Engineer: The target is a DUF4082 domain-containing protein from Streptosporangium, and the site is a patch of strands and loops rich in aromatic residues.

Its sequence is: SVTRPYFTTQYTNGPLTALANGAEGGNGVYKYGPTNTFPTDTYKASNYWVDVVFTPSNSIWDNTAVPAVQSYPDPKPVTLGVKFKATTTGTITGIRFYKSAQDTGTHIGSLWSSDGQLLSSATFTNETESGWQQVRLSTPVNVTANTTYIASYHTTSGYWSVTRPYFTTQYTNGPLTALANGAEGGNGVYNYSATNGFPILTYQSSNYWVDVVFATPQ

The starting minibinder, 90 residues long, is: MLPIEVEVDDENDRIRVRVGDKEYELSPDNDDVEVFKPQGGNALILKDDEYRVVAARNDDGLFSRVAAYDAETGANLAFFDVEKARAAAQ

The predicted pose of the binder on its target:
């Protein structure tokens, strides 16, 4: 999984913090402290307490994952997605996708219910030329454990990334599972349309390398 | 989301979709229907000035999901899970 430390350094009316070692998440060394457990009784440790609040997060794939086809030669606008579920209640705060260098258009990340209700979206900004992109959803979405959702991105330019077949079996990383093709219909999913639209088409259990940022309650 | 009703005729490779107060018949034999295969997948698409209706097939060629989108904006207006309905009828 991809776990990134998130520091909130605060010497507010609230807690003083001490740095604590967190779990090694595979993306280097980071500090991870217990939420709200840092003493706040007067400035512990002589005003040198650092209030560290980690919001652990997971994604289905980490940034080392690379699609087999990084740029499919299809210049059409399209929405591409993945059906997934989480084993615990938590919050989807973002959408990720693997961007091809030829996909120079505008991208919109979305989270949908399994019956096609748009739950949140955001336009990607400050993109790099290629590789994994990430956007924070305009409104984070609380998701129910073991309930299927769809994460997607729309590209105005196509040239999307893909590995096929891929979802011949499910893929699980920590609390997140991308569903096997056939478990609840097909996976991954797409929709050819000029604008962002709920993806319902499937082909050969393709992974279009769409992902989420999932945070669990502290 | 608008109400949607779906009638599937697998023997004749046809699906009838009602959304709003309009009814659409999708089959590969209908000249107004696009047989959509851009990745080797298979879907039928019928579009008029109000709706773009998409009937997607699964890998076995059976109708599996239907969506209706606003023809102008692309907004998702209705959805029906044919596979789930088929399973419940058994």
């Amino acid at each position: 999984s991809v776990t990134r430390p998130y520091f909130t350094t605060q010497y507010t009316n609230g807690p003083l913090t001490a740095l604590a070692n967190g779990a090694e998440g595979g993306n280097g060394v980071y500090k991870y402290g217990p939420t709200n457990t840092f003493p706040t009784d007067t400035y512990k440790a002589s005003n040198y307490w650092v209030d560290v609040v980690f919001t652990p997060s997971n994604s289905i794939w980490d940034n080392t994952a690379v699609p087999a086809v990084q740029s499919y030669p299809d210049p059409k606008p399209v929405t591409l997605g993945v059906k997934f579920k989480a084993t615990t209640t938590g919050t989807i705060t973002g959408i990720r996708f693997y961007k091809s260098a030829q996909d120079t258009g505008t991208h919109i990340g979305s989270l949908w219910s399994s019956d096609g209700q748009l739950l949140s979206s955001a336009t990607f900004t400050n993109e790099t030329e290629s590789g994994w992109q990430q956007v924070r959803l305009s409104t984070p979405v609380n998701v129910t454990a073991n309930t299927t959702y769809i994460a997607s991105y729309h590209t105005t330019s196509g040239y999307w990334s893909v590995t096929r077949p891929y979802f011949t079996t499910q893929y699980t990383n920590g609390p997140l599972t991308a569903l096997a093709n056939g478990a609840e219909g097909g996976n991954g999913v797409y929709n050819y349309s000029a604008t962002n639209g709920f993806p319902i088409l499937t082909y050969q259990s393709s992974n279009y390398w769409v992902d989420v940022v999932f945070a669990t309650p502290q | 989301m608008l109400p949607i009703e779906v009638e599937v005729d697998d023997e004749n490779d046809r699906i009838r979709v009602r959304v709003g107060d309009k009814e659409y018949e999708l089959s590969p034999d209908n000249d107004d229907v696009e047989v959509f295969k851009p990745q080797g997948g298979n879907a039928l698409i019928l579009k008029d000035d109000e709706y773009r209706v998409v009937a997607a097939r699964n890998d076995d060629g059976l109708f599996s999901r239907v969506a209706a989108y606003d023809a102008e904006t692309g907004a998702n207006l209705a959805f029906f899970d044919v596979e789930k309905a088929r399973a419940a009828a058994q």

Analyst: Every structure here, and every effect on binding, is a computed prediction, not a measurement. At the start, the binder's strands cover target F198 and I200, while its F36, P38 and Q39 meet an aromatic patch that includes target Y190 and Y192.

Engineer: The first design mutates the binder with P38F, R65F and F79Y. P38 rests on target Y192, R65 hydrogen-bonds to the target's E184 backbone, and F79 touches target D115, F198 and I200. What happens?

Analyst: A large predicted loss, with no reliable placement of the binder. Added aromatic bulk may not fit, but no single mutation can be blamed. The starting design remains the current lead.

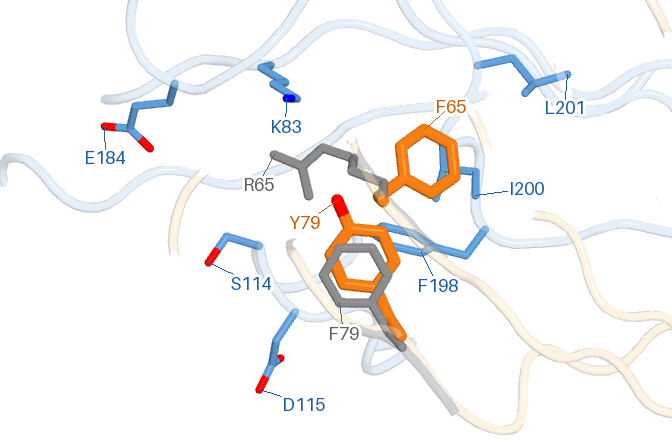
F79Y and R65F overlaid on the earlier pose near target E184, F198 and I200, with old side chains gray, new ones orange and target residues blue. These views use one predicted model apiece and draw its polar contacts as dashes; a bond that most other predictions lack is treated as absent in the text.

Engineer: What about E83Q? That helix glutamate only grazes target G185.

Analyst: Predicted binding is essentially unchanged, so it isn't kept. The glutamine hydrogen-bonds to the backbone of target G182 and G185, but binder Q39 loses a backbone bond to target Y203, perhaps cancelling the benefit.

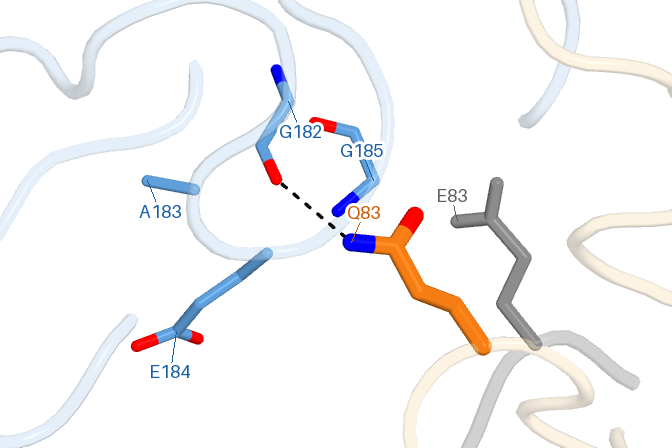
E83Q beside target G182 and G185.

Engineer: And R65L with E83K? Besides bonding to target E184, R65 lies against target I200, near the positive target K83.

Analyst: The pair is predicted to diminish binding and is dropped. Leucine keeps the I200 contact but cannot make the hydrogen bond, the new lysine hardly reaches the target, and binder D59 loses its bond to target N181. Those losses may outweigh the relief of charge repulsion.

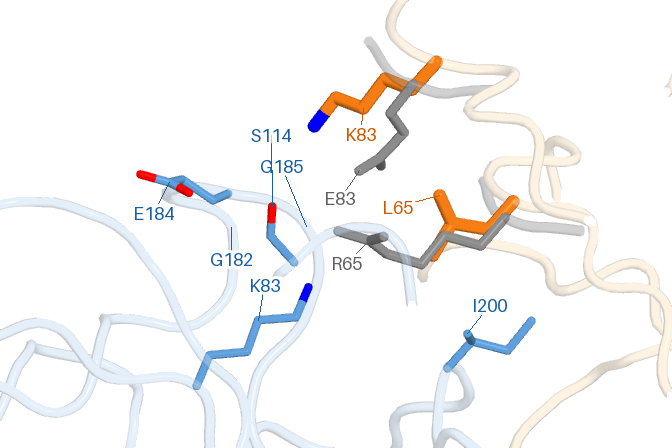
R65L and E83K with target K83, G182, E184 and I200.

Engineer: How do Q39R and T73E fare? Loop residue Q39 nestles among target W160, Y190, Y203 and Y208 and bonds to target R164. T73, in another loop, has a backbone bond to target T195.

Analyst: Predicted binding holds level, and the current lead stays. The T195 bond survives, but the arginine gives up nearly all of glutamine's contacts. The contacts don't explain why that costs so little.

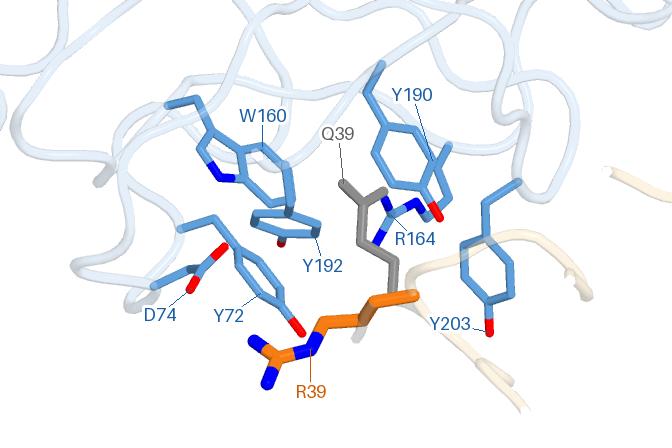
Q39R near target W160, R164, Y190 and Y203.

Engineer: Suppose P38E replaces the loop proline on target Y192, and R65K the arginine bonded to target E184?

Analyst: That brings a predicted gain and becomes the current lead. Binder E38 still touches Y192 and adds a salt bridge to target K76 and a backbone bond to target Y190, although the negative target D74 is close. Binder K65 loses the E184 bond. The glutamate looks the likelier contributor, but it isn't isolated.

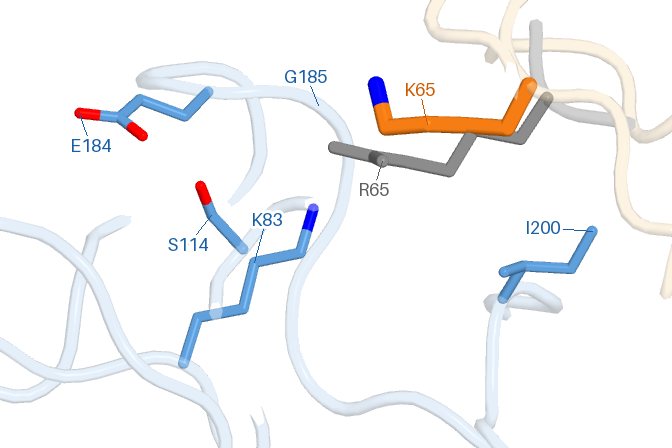
R65K beside target K83, E184 and I200.

Engineer: What does F79Y do alone, where the phenylalanine lies against target D115, F198 and I200?

Analyst: It is predicted to diminish binding, so it is set aside. Tyrosine touches the same residues, leaving the loss unexplained.

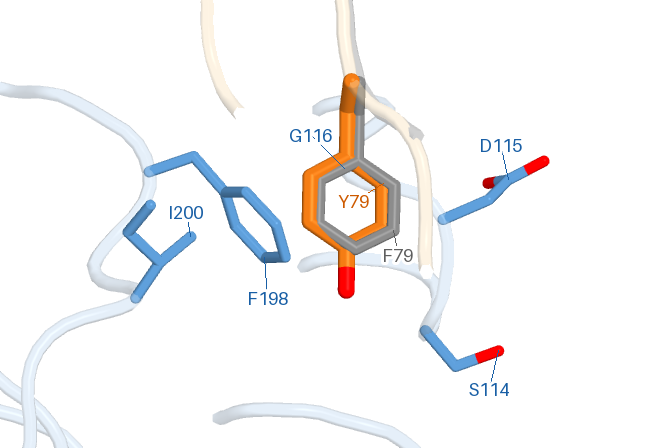
F79Y against target D115, F198 and I200.

Engineer: Now take F79Y at that same patch, with K65R and E83D. K65 leans on target I200, and E83 skims target G185.

Analyst: Together they are predicted to boost binding, and all three enter the current lead. Arginine regains the bond to the target's E184 backbone, and binder M1 now meets target Q117. Contacts at binder 79 and 83 are unchanged. Arginine's reach may help, but given tyrosine's predicted loss alone, the credit belongs to the combination.

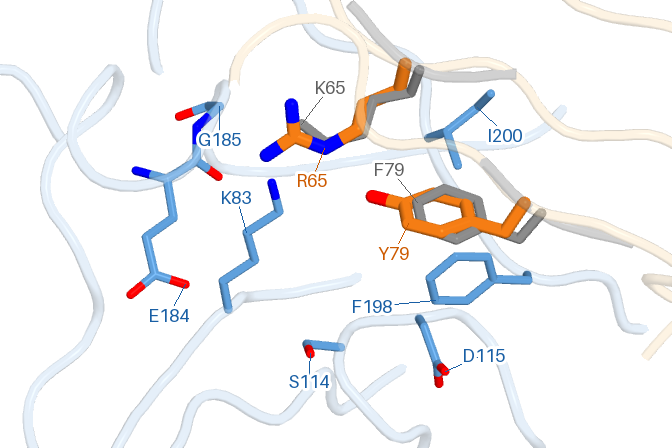
F79Y and K65R with target D115, E184, F198 and I200.

Engineer: What of E38Y, Q39Y and T73K? E38 pairs with target K76, Q39 now touches target Y72, W160 and Y192, and T73 bonds to target T195.

Analyst: The predicted loss is large, and none is kept. Both tyrosines make broad contact and the T195 bond remains, but the salt bridge goes, as does binder D59's bond to target N181. Extra aromatic contact seems a poor substitute for those polar interactions.

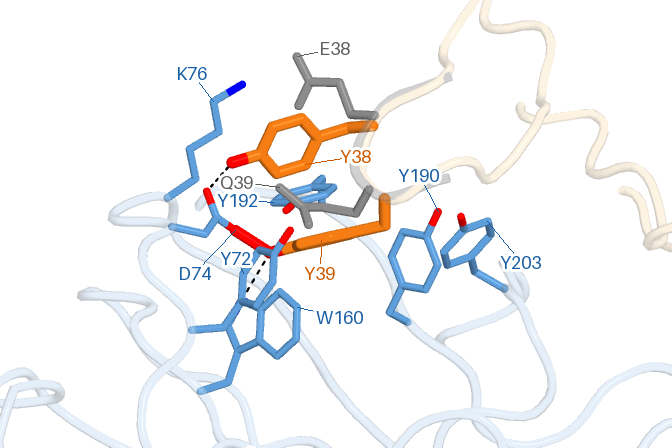
Q39Y and E38Y among target Y72, D74, K76, W160 and Y192.

Engineer: Consider F36Y, R52K and A56L, all on strands. F36 covers target Y190, Y192 and L201, R52 brushes target N191 and Y192, and A56 sits on target I200.

Analyst: They are predicted to diminish binding sharply, so the current lead stands. No dependable pose emerges. Leucine may crowd I200, or the new hydroxyl may be costly to bury, but these can't be separated.

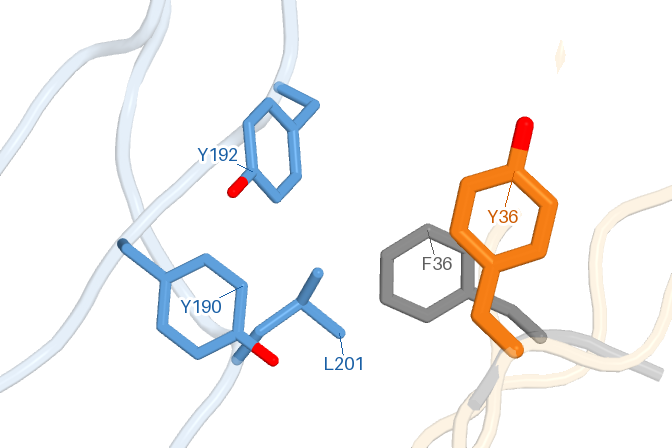
F36Y overlaid on the earlier pose, by target Y190, Y192 and L201.

Engineer: And E38R, A43S and N76S? E38 has its bridge to target K76, A43 grazes target L201, and N76 bonds to the target's G116 backbone while touching its F198.

Analyst: A predicted loss, so they are discarded. The arginine pairs with target D74 but sits near the like-charged K76, and binder S76 bonds to the F198 backbone in place of G116. The binder shifts, and its G41 loses a backbone bond to target Y190. The replacement interactions may seat it less well.

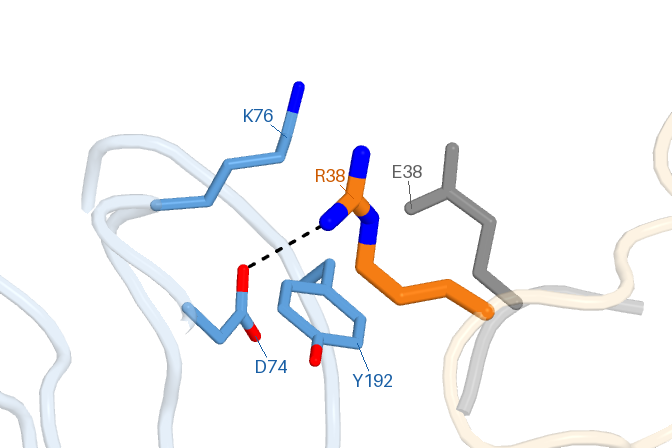
E38R with target D74, K76 and Y192.

Engineer: How about Y69L alone? That strand tyrosine lies against target F198 and hydrogen-bonds to its backbone.

Analyst: This one mutation gives a large predicted loss, so tyrosine stays. The binder has no trustworthy pose. Leucine lacks both ring and hydroxyl, which suggests that a merely hydrophobic side chain is not enough here.

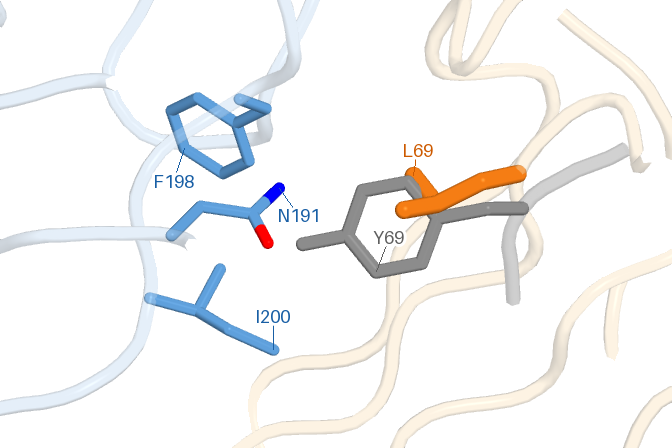
Y69L near target N191, F198 and I200.

Engineer: What if E38Y replaces the partner of target K76, while A67N replaces a strand alanine on target I200?

Analyst: Predicted binding falls steeply, and neither is kept. The pose is uncertain. Tyrosine cannot form the salt bridge, and asparagine would press a larger, polar group against isoleucine, so either could be responsible.

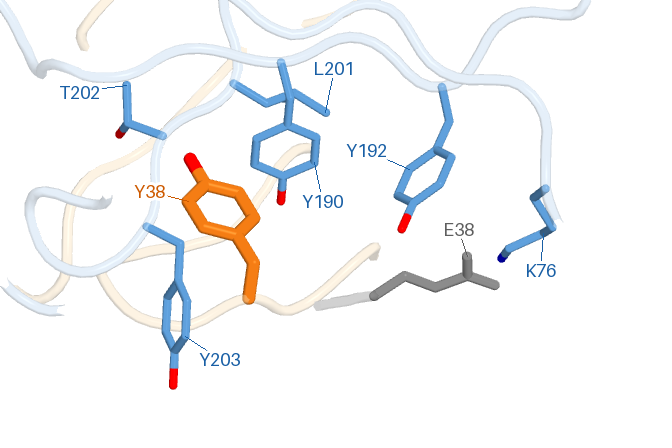
E38Y overlaid on the earlier pose, near target K76, Y190 and Y192.

Engineer: What does G74Q do? The loop glycine lightly touches target T195, N196 and G197.

Analyst: It is neutral for predicted binding and isn't adopted. Glutamine only skims target S193 and T195, so this position is probably peripheral.

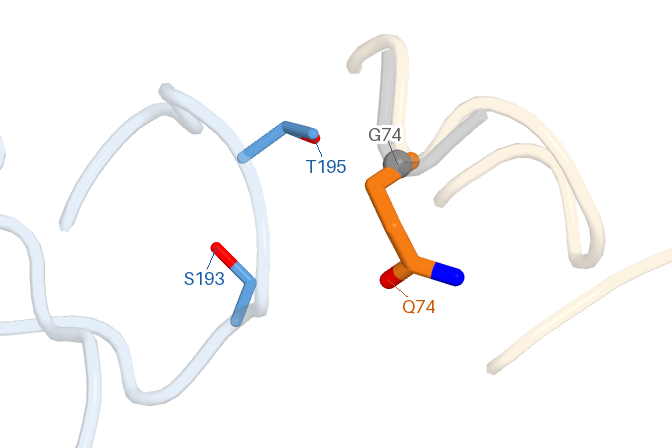
G74Q beside target S193 and T195.

Engineer: And K47V, at a strand position with no lasting target contact?

Analyst: It is predicted to boost binding and joins the current lead. Valine makes no lasting contact either. Elsewhere, binder D59 trades target N181 for Q204, and binder F36 leaves target Y190. Valine favors strands and might steady the sheet, but the contacts offer no clear explanation.

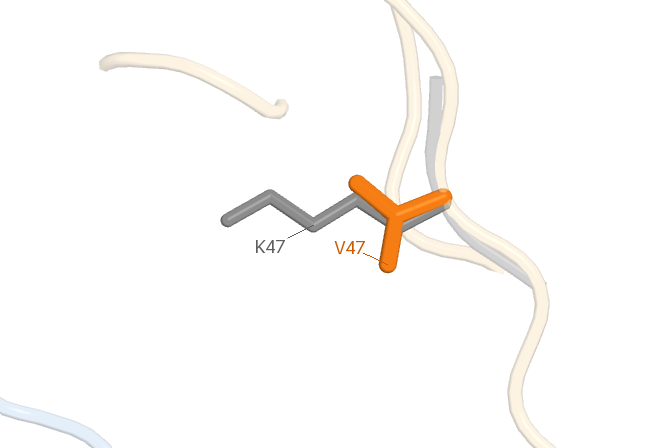
K47V, with no target residue close enough to draw.

Engineer: Take R52E, D59K and D83P. R52 brushes target N191 and Y192, D59 bonds from its loop to the target's Q204 backbone, and D83 grazes target G185.

Analyst: The result is a large predicted loss, leaving the current lead in place. With no credible pose, the cause is open: two charges are reversed, and proline could disrupt the helix.

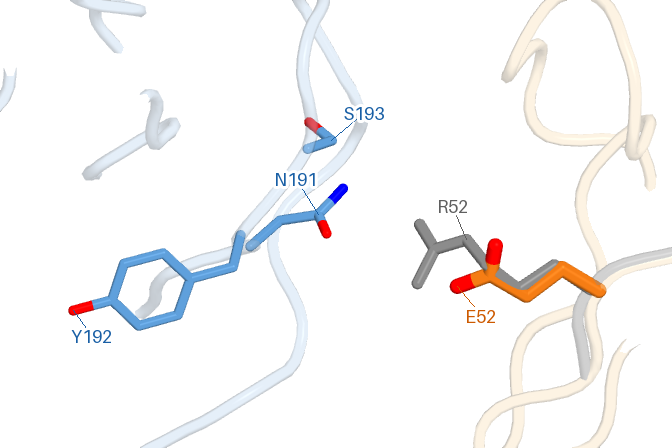
R52E overlaid on the earlier pose, by target N191, Y192 and S193.

Engineer: What about G40W, A67V and N76M? Loop residue G40 just reaches target Y190 and Y203, A67 sits on target I200, and N76 bonds to target G116.

Analyst: They are predicted to diminish binding greatly and are dropped. The binder can't be placed reliably. Tryptophan and valine may be too bulky, and methionine lacks asparagine's hydrogen-bonding amide, but their shares are unknown.

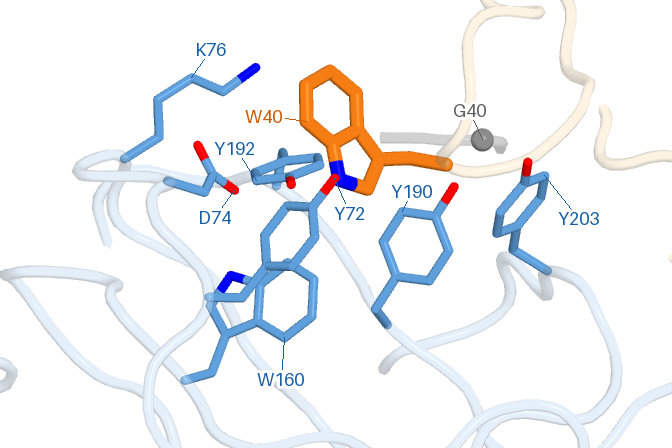
G40W near target W160, Y190, Y192 and Y203.

Engineer: And F36R, S64G and D83G? F36 rests on target Y192 and L201, while the other two skim target G185.

Analyst: That is a large predicted loss, and the current lead is retained. The new arginine scarcely meets Y192, neither glycine holds a contact, and binder D59 and R65 swap their bonds to target Q204 and E184 for others. Lost hydrophobic packing is a plausible cause, though the glycines may also loosen the fold.

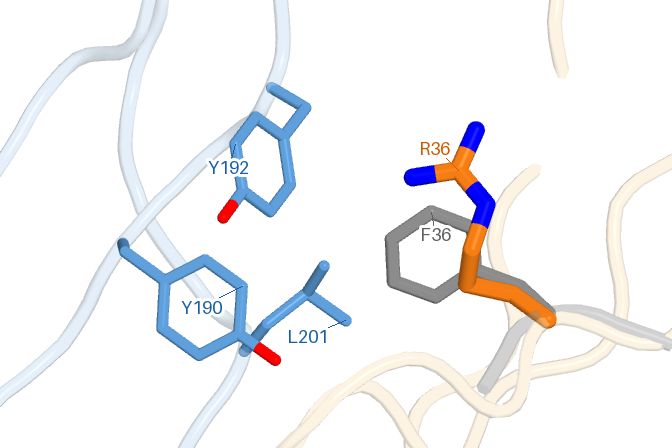
F36R beside target Y190, Y192 and L201.

Engineer: Which design is best overall?

Analyst: The one carrying P38E, K47V, F79Y and E83D, with R65 restored. It shows a large predicted gain over the start and a confidently modelled interface.

Its sequence is: MLPIEVEVDDENDRIRVRVGDKEYELSPDNDDVEVFKEQGGNALILVDDEYRVVAARNDDGLFSRVAAYDAETGANLAYFDVDKARAAAQ

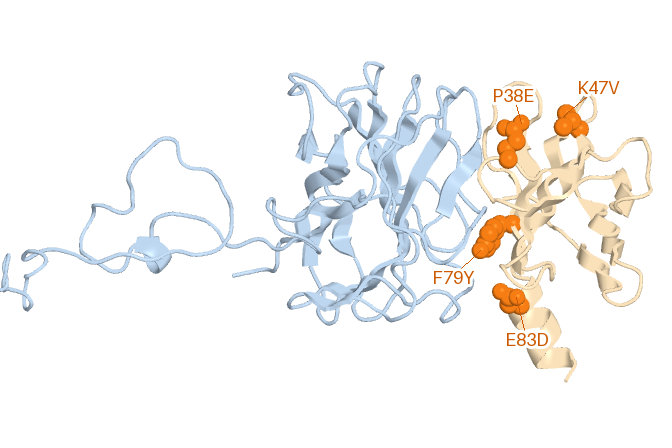
The final complex, with the target pale blue, the binder pale orange and side chains that differ from the start as orange spheres.

Engineer: So what does this target want from a binder?

Analyst: The predictions favor a sheet that covers target I200 with small hydrophobic side chains, binder V54, A56 and A67. Around them, binder Y69, R65 and N76 hydrogen-bond to the target's backbone, and Y69 has the clearest individual support. Binder 79 supplies a ring against target F198, though tyrosine there succeeds only in combination.

At target Y192, they favor a hydrophobic ring at binder 36, with glutamate at binder 38 to pair with target K76. Away from the interface, valine suits binder 47. They disfavor replacing Y69 with leucine and, on the weaker evidence of combined mutations, enlarging the alanines over I200, giving up the salt bridge, adding bulky aromatics at binder 38 to 40, or putting proline or glycine in the helix.